A binder at this site had to cover exposed aromatic and aliphatic side chains while also finding partners for the acidic groups scattered among them. The surface spanned a helix, a loop and neighboring strands of an Lrp/AsnC ligand binding domain-containing protein from Hyphomicrobiales, and the binder was an antibody Fv. All structures and binding outcomes here were computational predictions, and none was measured.

Target: MNCVFVQLRCKPGQAYKVADKIYEREIASELYSTSGDYDLLMKLYIPEGEDIGKFINDNILDIEGISRSLTTLTFKAF

Starting Fv: VH: EVQLVESGGGLIQPGGSLRLSCAASGLTLSGNFISWVRQAPGKGLEWVSVLGFFGSTKYAGSVKGRFTISRDNSKNTLYLQMNSLRAEDTAVYYCARRVFGSPPDVWGQGTTVTVSS VL: DIQMTQSPSSLSASVGDRVTITCRASQSIYHYLNWYQQKPGKAPKLLIYAASSLASGVPSRFSGSGSGTDFTLTISSLQPEDFATYYCQQAFLLARLTFGPGTKVDIK

Backbone model:
């Protein structure tokens, strides 16, 4: 599986509602609220051979209340 | 001090209904992820349901459609409405709190449900 | 769904023994595994989280190891208070708690 981080910026007042939806979908292994330009940071594992961009669009970015996202691919854990 | 106290267990006939309560003190339920976990006599732990921070719900397949998790924020109490009860629902029922990203760190003492004729 | 198995289902041991319990997941759960101890009539108590991290207040004789699909709980020198049932639990998927079937540790 590929380890991916996704940062989400949410519409005002929507961050915890978005977090509940991510939790309900059982797609994240870790999920945090964060300070700065983004409101949420999630860590997930995407199956080998999946289109990463399509997976994120279909399973995360359709959640109402998200205004921005930033996906970070990882190559090696130290 | 953080505590969860379950109540509402008892003896009920198959097909009956029962509502369990989990009263919280030292924490606000609306700010936490709370689960129901059950344990049949002599058996292992089985997850039943979870209520999310903003009211999202999930259920084990064995109870989906029969059980409903909810909370009353004014009473700081979590509920499990159990309908169409079966003998296999006989168990001690625990509520458990997890802080997001952490394992369940607070458990109640449990309440016993017995479903028999 | 992720299925969890444990081995052995039960064991008998003497005080001072080294005890090893194994847990297997049906798919890789990386390091997202917890261990619990449960005594009769009591709620479960967290021992180990993230496969190998000791929970607060847990004696150092308890240790966890493994990653991926295979995990081990070890008690280096069994004490009288350690006779209990031990459960593993996957923490890879956040919404549900999936437990192993348990391993009972009895007095020999």
């Amino acid at each position: 599986m590929n380890c991916v981080f996704v940062q989400l910026r949410c519409k005002p007042g929507q961050a915890y509602k978005v977090a509940d939806k991510i939790y309900e979908r059982e797609i994240a292994s870790e999920l945090y609220s964060t300070s700065g330009d983004y409101d949420l940071l999630m860590k997930l594992y995407i199956p080998e051979g999946e289109d990463i961009g399509k997976f994120i669009n279909d399973n995360i970015l359709d959640i109402e209340g998200i205004s921005r996202s930033l996906t970070t691919l990882t190559f090696k854990a130290f | 001090e953080v505590q969860l106290v379950e109540s509402g267990g008892g003896l009920i006939q198959p097909g009956g209904s029962l509502r369990l309560s989990c009263a919280a003190s030292g924490l606000t339920l609306s700010g936490n992820f709370i689960s129901w976990v059950r344990q049949a006599p002599g058996k292992g732990l089985e997850w039943v349901s979870v209520l999310g921070f903003f009211g999202s719900t999930k259920y084990a397949g064995s109870v989906k459609g029969r059980f409903t998790i909810s909370r009353d924020n004014s009473k700081n109490t979590l509920y499990l409405q159990m309908n169409s009860l079966r003998a296999e629902d006989t168990a001690v029922y625990y509520c458990a709190r997890r802080v997001f990203g952490s394992p369940p760190d607070v458990w109640g003492q449990g309440t016993t449900v017995t479903v028999s004729s | 769904d992720i299925q969890m198995t444990q081995s052995p289902s039960s064991l008998s041991a003497s005080v001072g023994d080294r005890v090893t319990i194994t847990c297997r997941a049906s798919q890789s759960i990386y390091h997202y595994l917890n261990w619990y101890q449960q005594k009769p009539g009591k709620a479960p108590k967290l021992l180990i989280y993230a496969a190998s991290s000791l929970a607060s207040g847990v004696p150092s004789r308890f240790s966890g190891s493994g990653s991926g699909t295979d995990f081990t709980l070890t008690i280096s020198s069994l004490q009288p208070e350690d006779f209990a049932t031990y459960y593993c639990q996957q923490a890879f998927l956040l919404a549900r708690l999936t437990f192993g079937p348990g391993t009972k540790v009895d007095i020999k």

Heavy and light chain residues carry the prefixes H: and L:, numbered sequentially along each chain; target residues have no prefix. Each design was compared with the parent, the best design up to that point.

## Design 1

H:F33L replaced a CDR-H1 ring resting on Y23. L:Y32R replaced a CDR-L1 tyrosine that lay against S29, E30 and Y45 and hydrogen-bonded to E30 and K43. The calculation strongly disfavored the pair and gave no reliable pose. Arginine might have paired with E30, but losing both rings probably cost more.

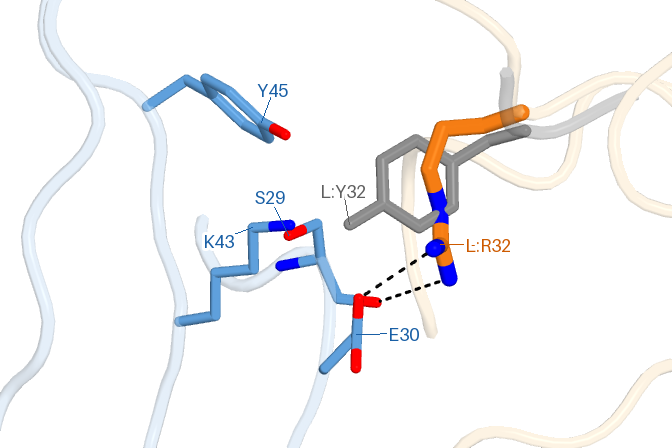
L:Y32R near S29, E30, K43 and Y45, with the old side chain gray, the new one orange and target residues blue. Only one of the repeated predictions is pictured each time, with dashes for its possible hydrogen bonds; some don't hold up in repeat predictions, and the text doesn't count them.

## Design 2

L:F92W and L:L94V both fell in CDR-L3. L:F92 had touched S29 and Y45, its backbone bonding to S29, while L:L94 had nestled among Y23, A28, S29 and E30. This design was heavily disfavored, and its placement was uncertain. A larger ring and a shorter branch may each have spoiled a close fit.

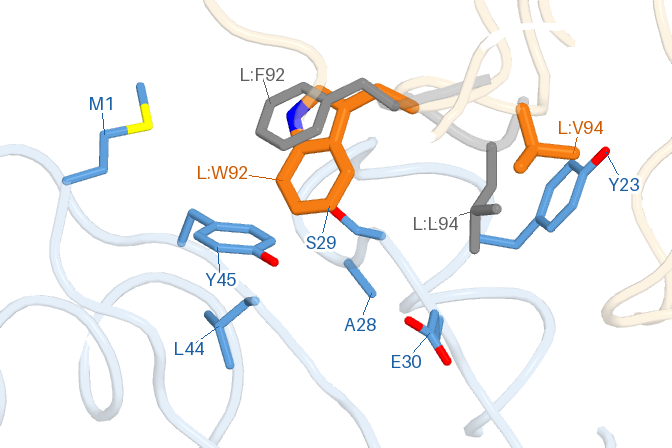
L:F92W and L:L94V laid onto the parent's pose, near Y23, A28, S29, E30 and Y45.

## Design 3

H:F53Y and H:F54L altered CDR-H2 residues that both contacted Y16 and bonded to D20 through their backbones; H:F54 also covered K17 and D20. L:L94I moved the branch of the leucine beside Y23 and A28. Conservative as they looked, the changes were sharply disfavored together. Without a dependable model, the cause remained unclear.

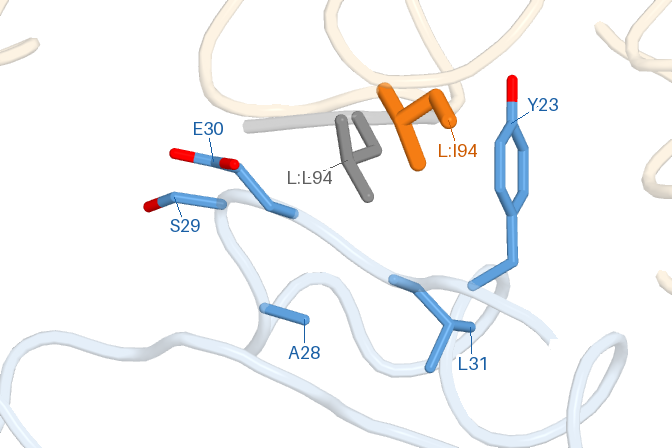
L:L94I laid onto the parent's pose, beside Y23, A28, S29, E30 and L31.

## Design 4

H:G52A added a methyl where glycine had only grazed D20, and L:L94Y put a ring in place of the leucine between Y23 and the A28–E30 stretch. The calculation disfavored the result. H:A52 reached Y23 and H:K58 gained E24, but L:Y94 lay against Y23 alone. Lost strand contact may have contributed, as may a methyl in a tight loop; the two were not separated.

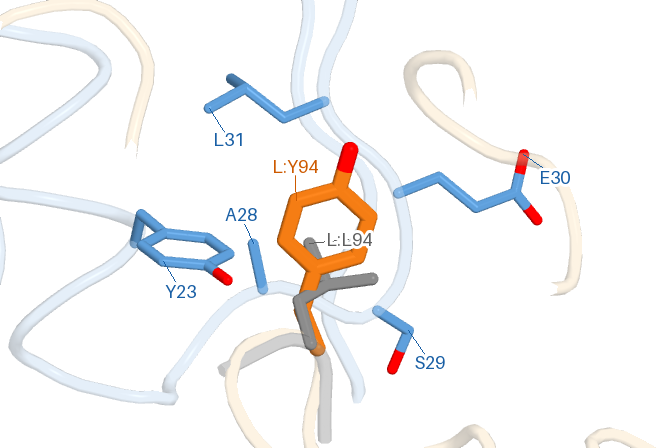
L:L94Y with Y23, A28, S29, E30 and L31.

## Design 5

L:Y32D replaced the tyrosine bonded to E30 and K43, L:L93M a leucine just brushing E26, and L:A95I an alanine against Y23 and E26. The trio was strongly disfavored, with no trustworthy complex. Aspartate could have repelled E30, and isoleucine could have crowded Y23.

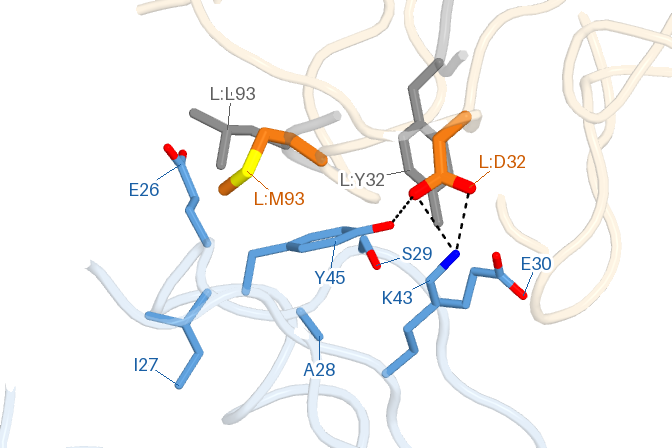
L:Y32D and L:L93M near E26, S29, E30, K43 and Y45.

## Design 6

Three rings were exchanged: H:F33L at Y23, H:F54M at Y16, K17 and D20, and L:Y32G at S29, E30, K43 and Y45. The calculation disfavored this by a wide margin and could not settle on a pose. Surface was probably stripped from too much of the interface at once.

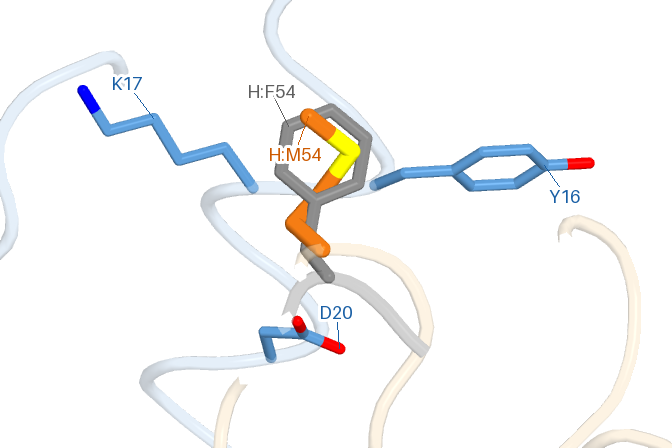
H:F54M beside Y16, K17 and D20.

## Design 7

H:F33R put a charge where a ring had met Y23, and L:F92Y added a hydroxyl to the ring against S29 and Y45. The design was strongly disfavored, its binding mode unresolved. Flexible arginine was plausibly a poor cover for Y23, although the hydroxyl could not be cleared of blame.

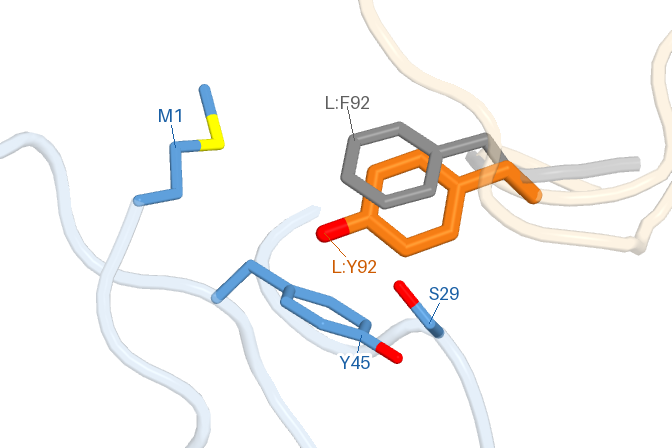
L:F92Y laid onto the parent's pose, near M1, S29 and Y45.

## Design 8

L:Y32D and L:F92M replaced two rings that shared S29 and Y45, the first also bonding to E30 and K43. Heavily disfavored by the calculation, this Fv found no convincing placement. The changes likely thinned the cover over Y45 while bringing like charges together at E30.

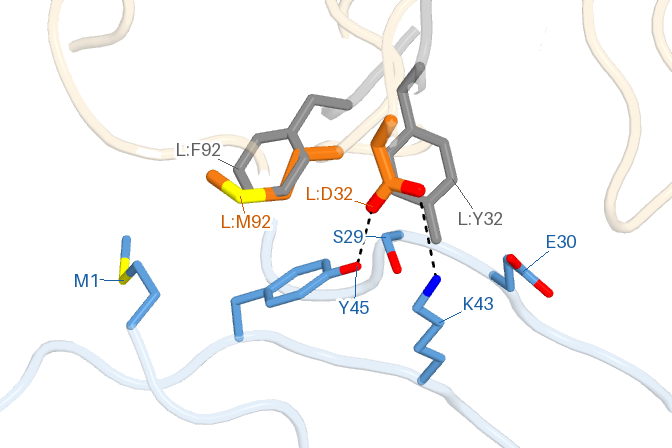
L:Y32D and L:F92M with M1, S29, E30, K43 and Y45.

## Design 9

L:Y30I swapped a CDR-L1 ring on Y45 for a branched aliphatic, and L:L93R replaced the leucine at the fringe of E26. The calculation favored the pair, and both were carried forward in a new parent. L:I30 still met Y45, L:R93 lay against E26, and H:K58 gained E24, although L:Y32 lost its bond to K43. Extra positive charge probably suited this acidic loop, but no salt bridge from L:R93 appeared and neither change was tested alone.

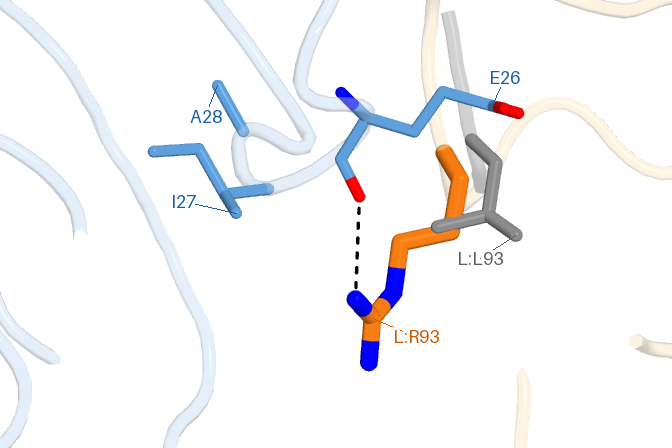
L:L93R beside E26, I27 and A28.

## Design 10

L:Y32R replaced the tyrosine still bonded to E30 and touching S29 and Y45. L:F92P replaced a residue now against M1 and Y45, with its backbone bonded to S29. These changes were strongly disfavored, and no credible pose emerged. Besides the loss of both rings, proline's rigid backbone may have disrupted the S29 bond.

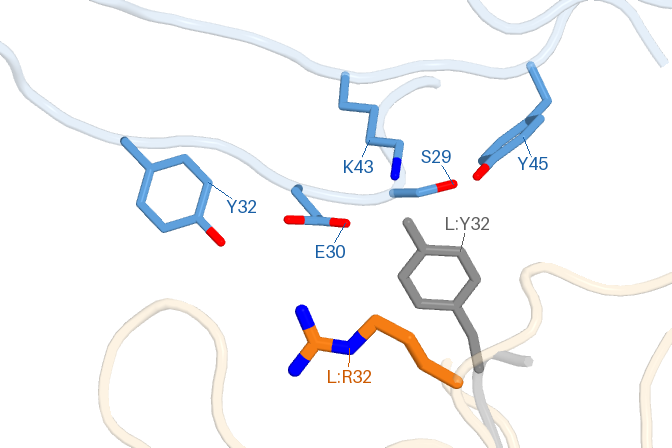
L:Y32R laid onto the parent's pose, near S29, E30, K43 and Y45.

## Design 11

H:F33W enlarged the ring on Y23, and H:S56F replaced a small CDR-H2 residue against D20. The calculation was indifferent, so the parent stayed. H:W33 kept Y23 and hydrogen-bonded to D20, H:F56 covered D20 and E24, and L:Y32 gained a bond to Y45. However, backbone bonds from H:G55 to D20 and L:L94 to A28 disappeared, as did the L:A95 contact with Y23. Gains and losses apparently cancelled.

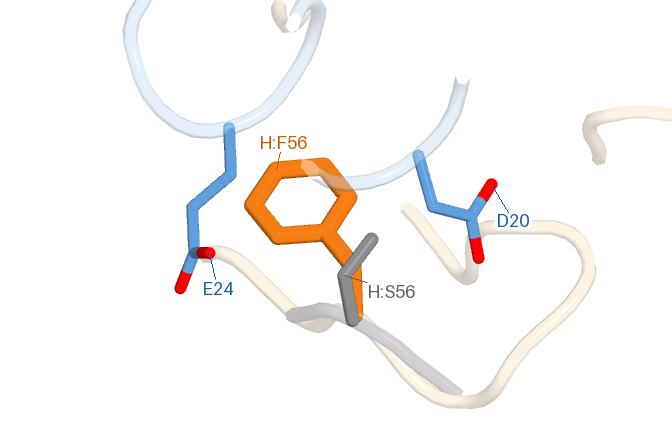
H:S56F with D20 and E24.

## Design 12

H:F54V shrank the residue on Y16 and K17, L:L94Y replaced the leucine spanning Y23 and A28–E30, and L:A95S added a hydroxyl to the alanine on Y23. Neither favored nor disfavored, the design was not kept. H:V54 retained its neighbors and its backbone bond to D20. L:Y94 again lay against Y23 alone, though its backbone still bonded to A28. L:S95 bonded to E26 and H:F53 gained Y23, while L:R96 lost its close fit against E26. Tyrosine at L:94 thus seemed tolerable in some settings, and a ring at H:54 dispensable.

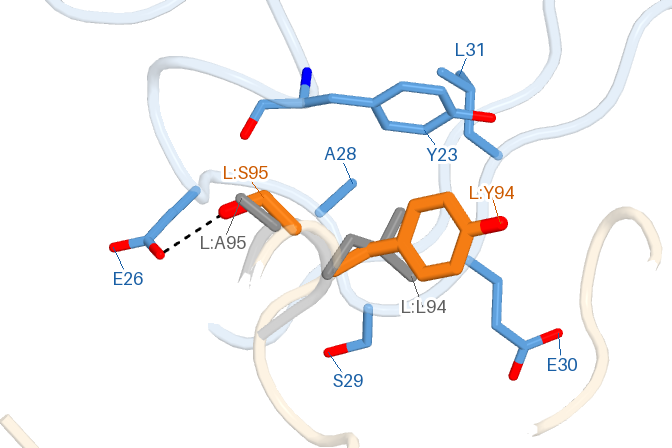
L:L94Y and L:A95S near Y23, E26, A28, S29 and E30.

## Design 13

H:G52P, H:F53D and H:F54N rewrote part of CDR-H2. The glycine had skimmed D20, both phenylalanines had bonded to D20 through their backbones, and H:F54 had covered Y16 and K17. The calculation strongly disfavored the new loop and left its position in doubt. Proline may have distorted the backbone that held D20, and aspartate may have repelled that carboxylate.

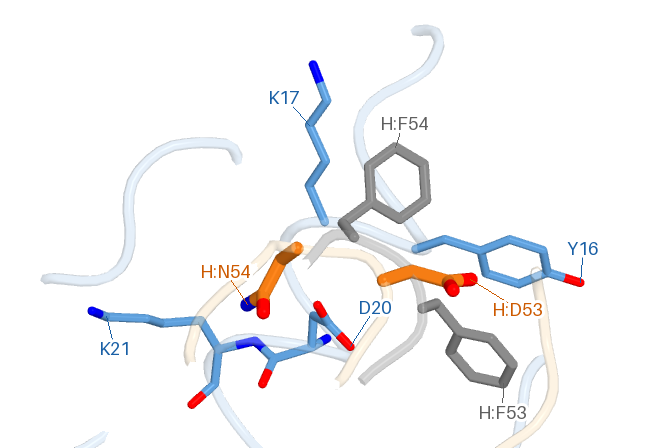
H:F53D and H:F54N laid onto the parent's pose, near Y16, K17, D20 and K21.

## Design 14

H:R98L changed a CDR-H3 residue with no lasting target contact, L:I30Y restored the original ring at Y45, and L:A95R lengthened the alanine on Y23. This combination was heavily disfavored. The Fv sat differently: L:Y30 met E50 and F55, while L:R95 touched Y23 and E26 and bonded to the Y23 backbone. H:L98 still made no steady contact. Bulk at L:95 may have forced the shift, or H:R98 may have supported the loops indirectly.

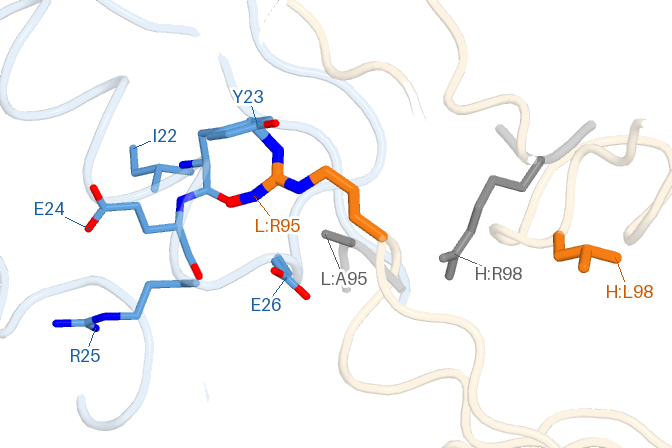
L:A95R and H:R98L near Y23, E24, R25 and E26, with the parent laid onto the new pose.

## Design 15

H:F33L and L:Y32I put aliphatic side chains in place of the ring on Y23 and the ring against S29, E30 and Y45. Strongly disfavored by the calculation, the design yielded no reliable complex. Hydrophobicity alone apparently could not replace flat rings and the hydroxyl bonded to E30.

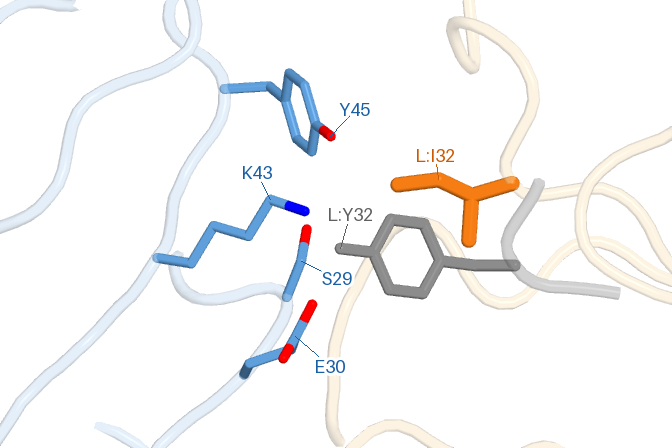
L:Y32I with S29, E30, K43 and Y45.

## Design 16

H:F33Y added a hydroxyl to the ring on Y23, H:F54S replaced the ring over Y16 and K17, and L:A95G removed the methyl against Y23. The calculation favored this design, and all three changes were kept. H:Y33 held Y23 and hydrogen-bonded to D20. H:S54 bonded to the K17 backbone and kept its own backbone bond to D20, while the L:G95 backbone bonded to Y23. L:L94 reached L31 and L:R96 gained a backbone bond to E26, though H:G55 lost its bond to D20. Better polar pairing and a closer CDR-L3 approach probably helped, but no single change could be credited.

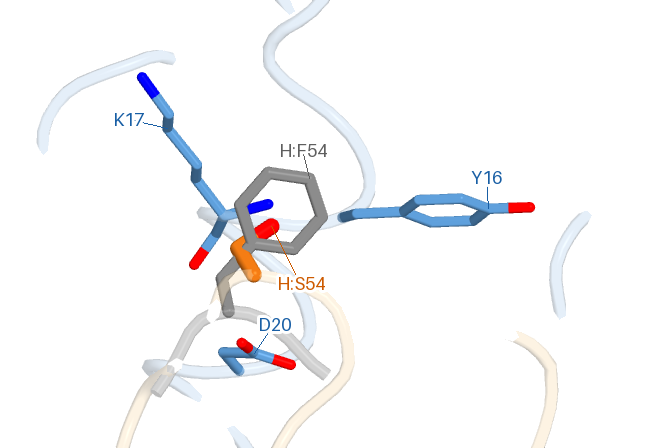
H:F54S beside Y16, K17 and D20.

## The resulting Fv

Design 16 was the best overall, carrying H:F33Y, H:F54S, L:Y30I, L:L93R and L:A95G. Its predicted binding was far better than that of the starting Fv, with moderate confidence in the modelled interface.

Final Fv: VH: EVQLVESGGGLIQPGGSLRLSCAASGLTLSGNYISWVRQAPGKGLEWVSVLGFSGSTKYAGSVKGRFTISRDNSKNTLYLQMNSLRAEDTAVYYCARRVFGSPPDVWGQGTTVTVSS VL: DIQMTQSPSSLSASVGDRVTITCRASQSIIHYLNWYQQKPGKAPKLLIYAASSLASGVPSRFSGSGSGTDFTLTISSLQPEDFATYYCQQAFRLGRLTFGPGTKVDIK

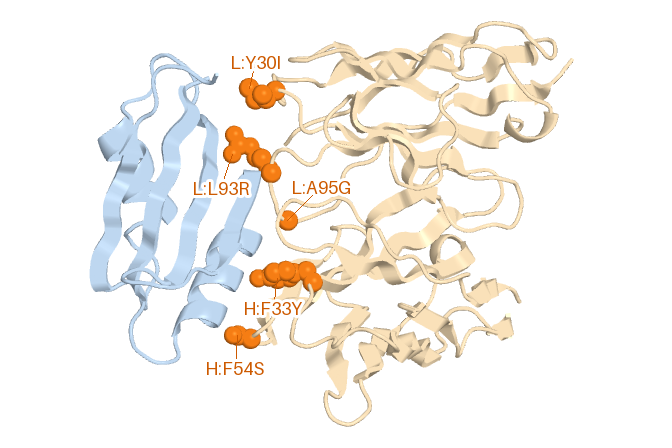
The final complex, with the target pale blue, the binder pale orange and side chains that differ from the start as orange spheres.

Along the helix, the predictions favored an aromatic at H:33 against Y23, with tyrosine also able to bond to D20. The backbones of H:53 and H:54 held D20, and H:54 could be small and polar. H:V50 and H:F100 supplied nonpolar contact with Y23 and with A19 and L31, respectively. Around E26, the favored designs placed basic side chains at H:58, L:93 and L:96. Over the strands, they kept L:Y32 bonded to E30, L:F92 and a hydrophobic L:30 against Y45, and L:L94 between Y23 and L31, with a small residue at L:95.

The predictions argued against nonaromatic residues at H:33, replacing L:Y32 or L:F92, bulk at L:95, proline in the backbone-bonded loops, and acidic side chains facing D20 or E30. Because every design combined changes, these warnings applied more firmly to the combinations than to any one position.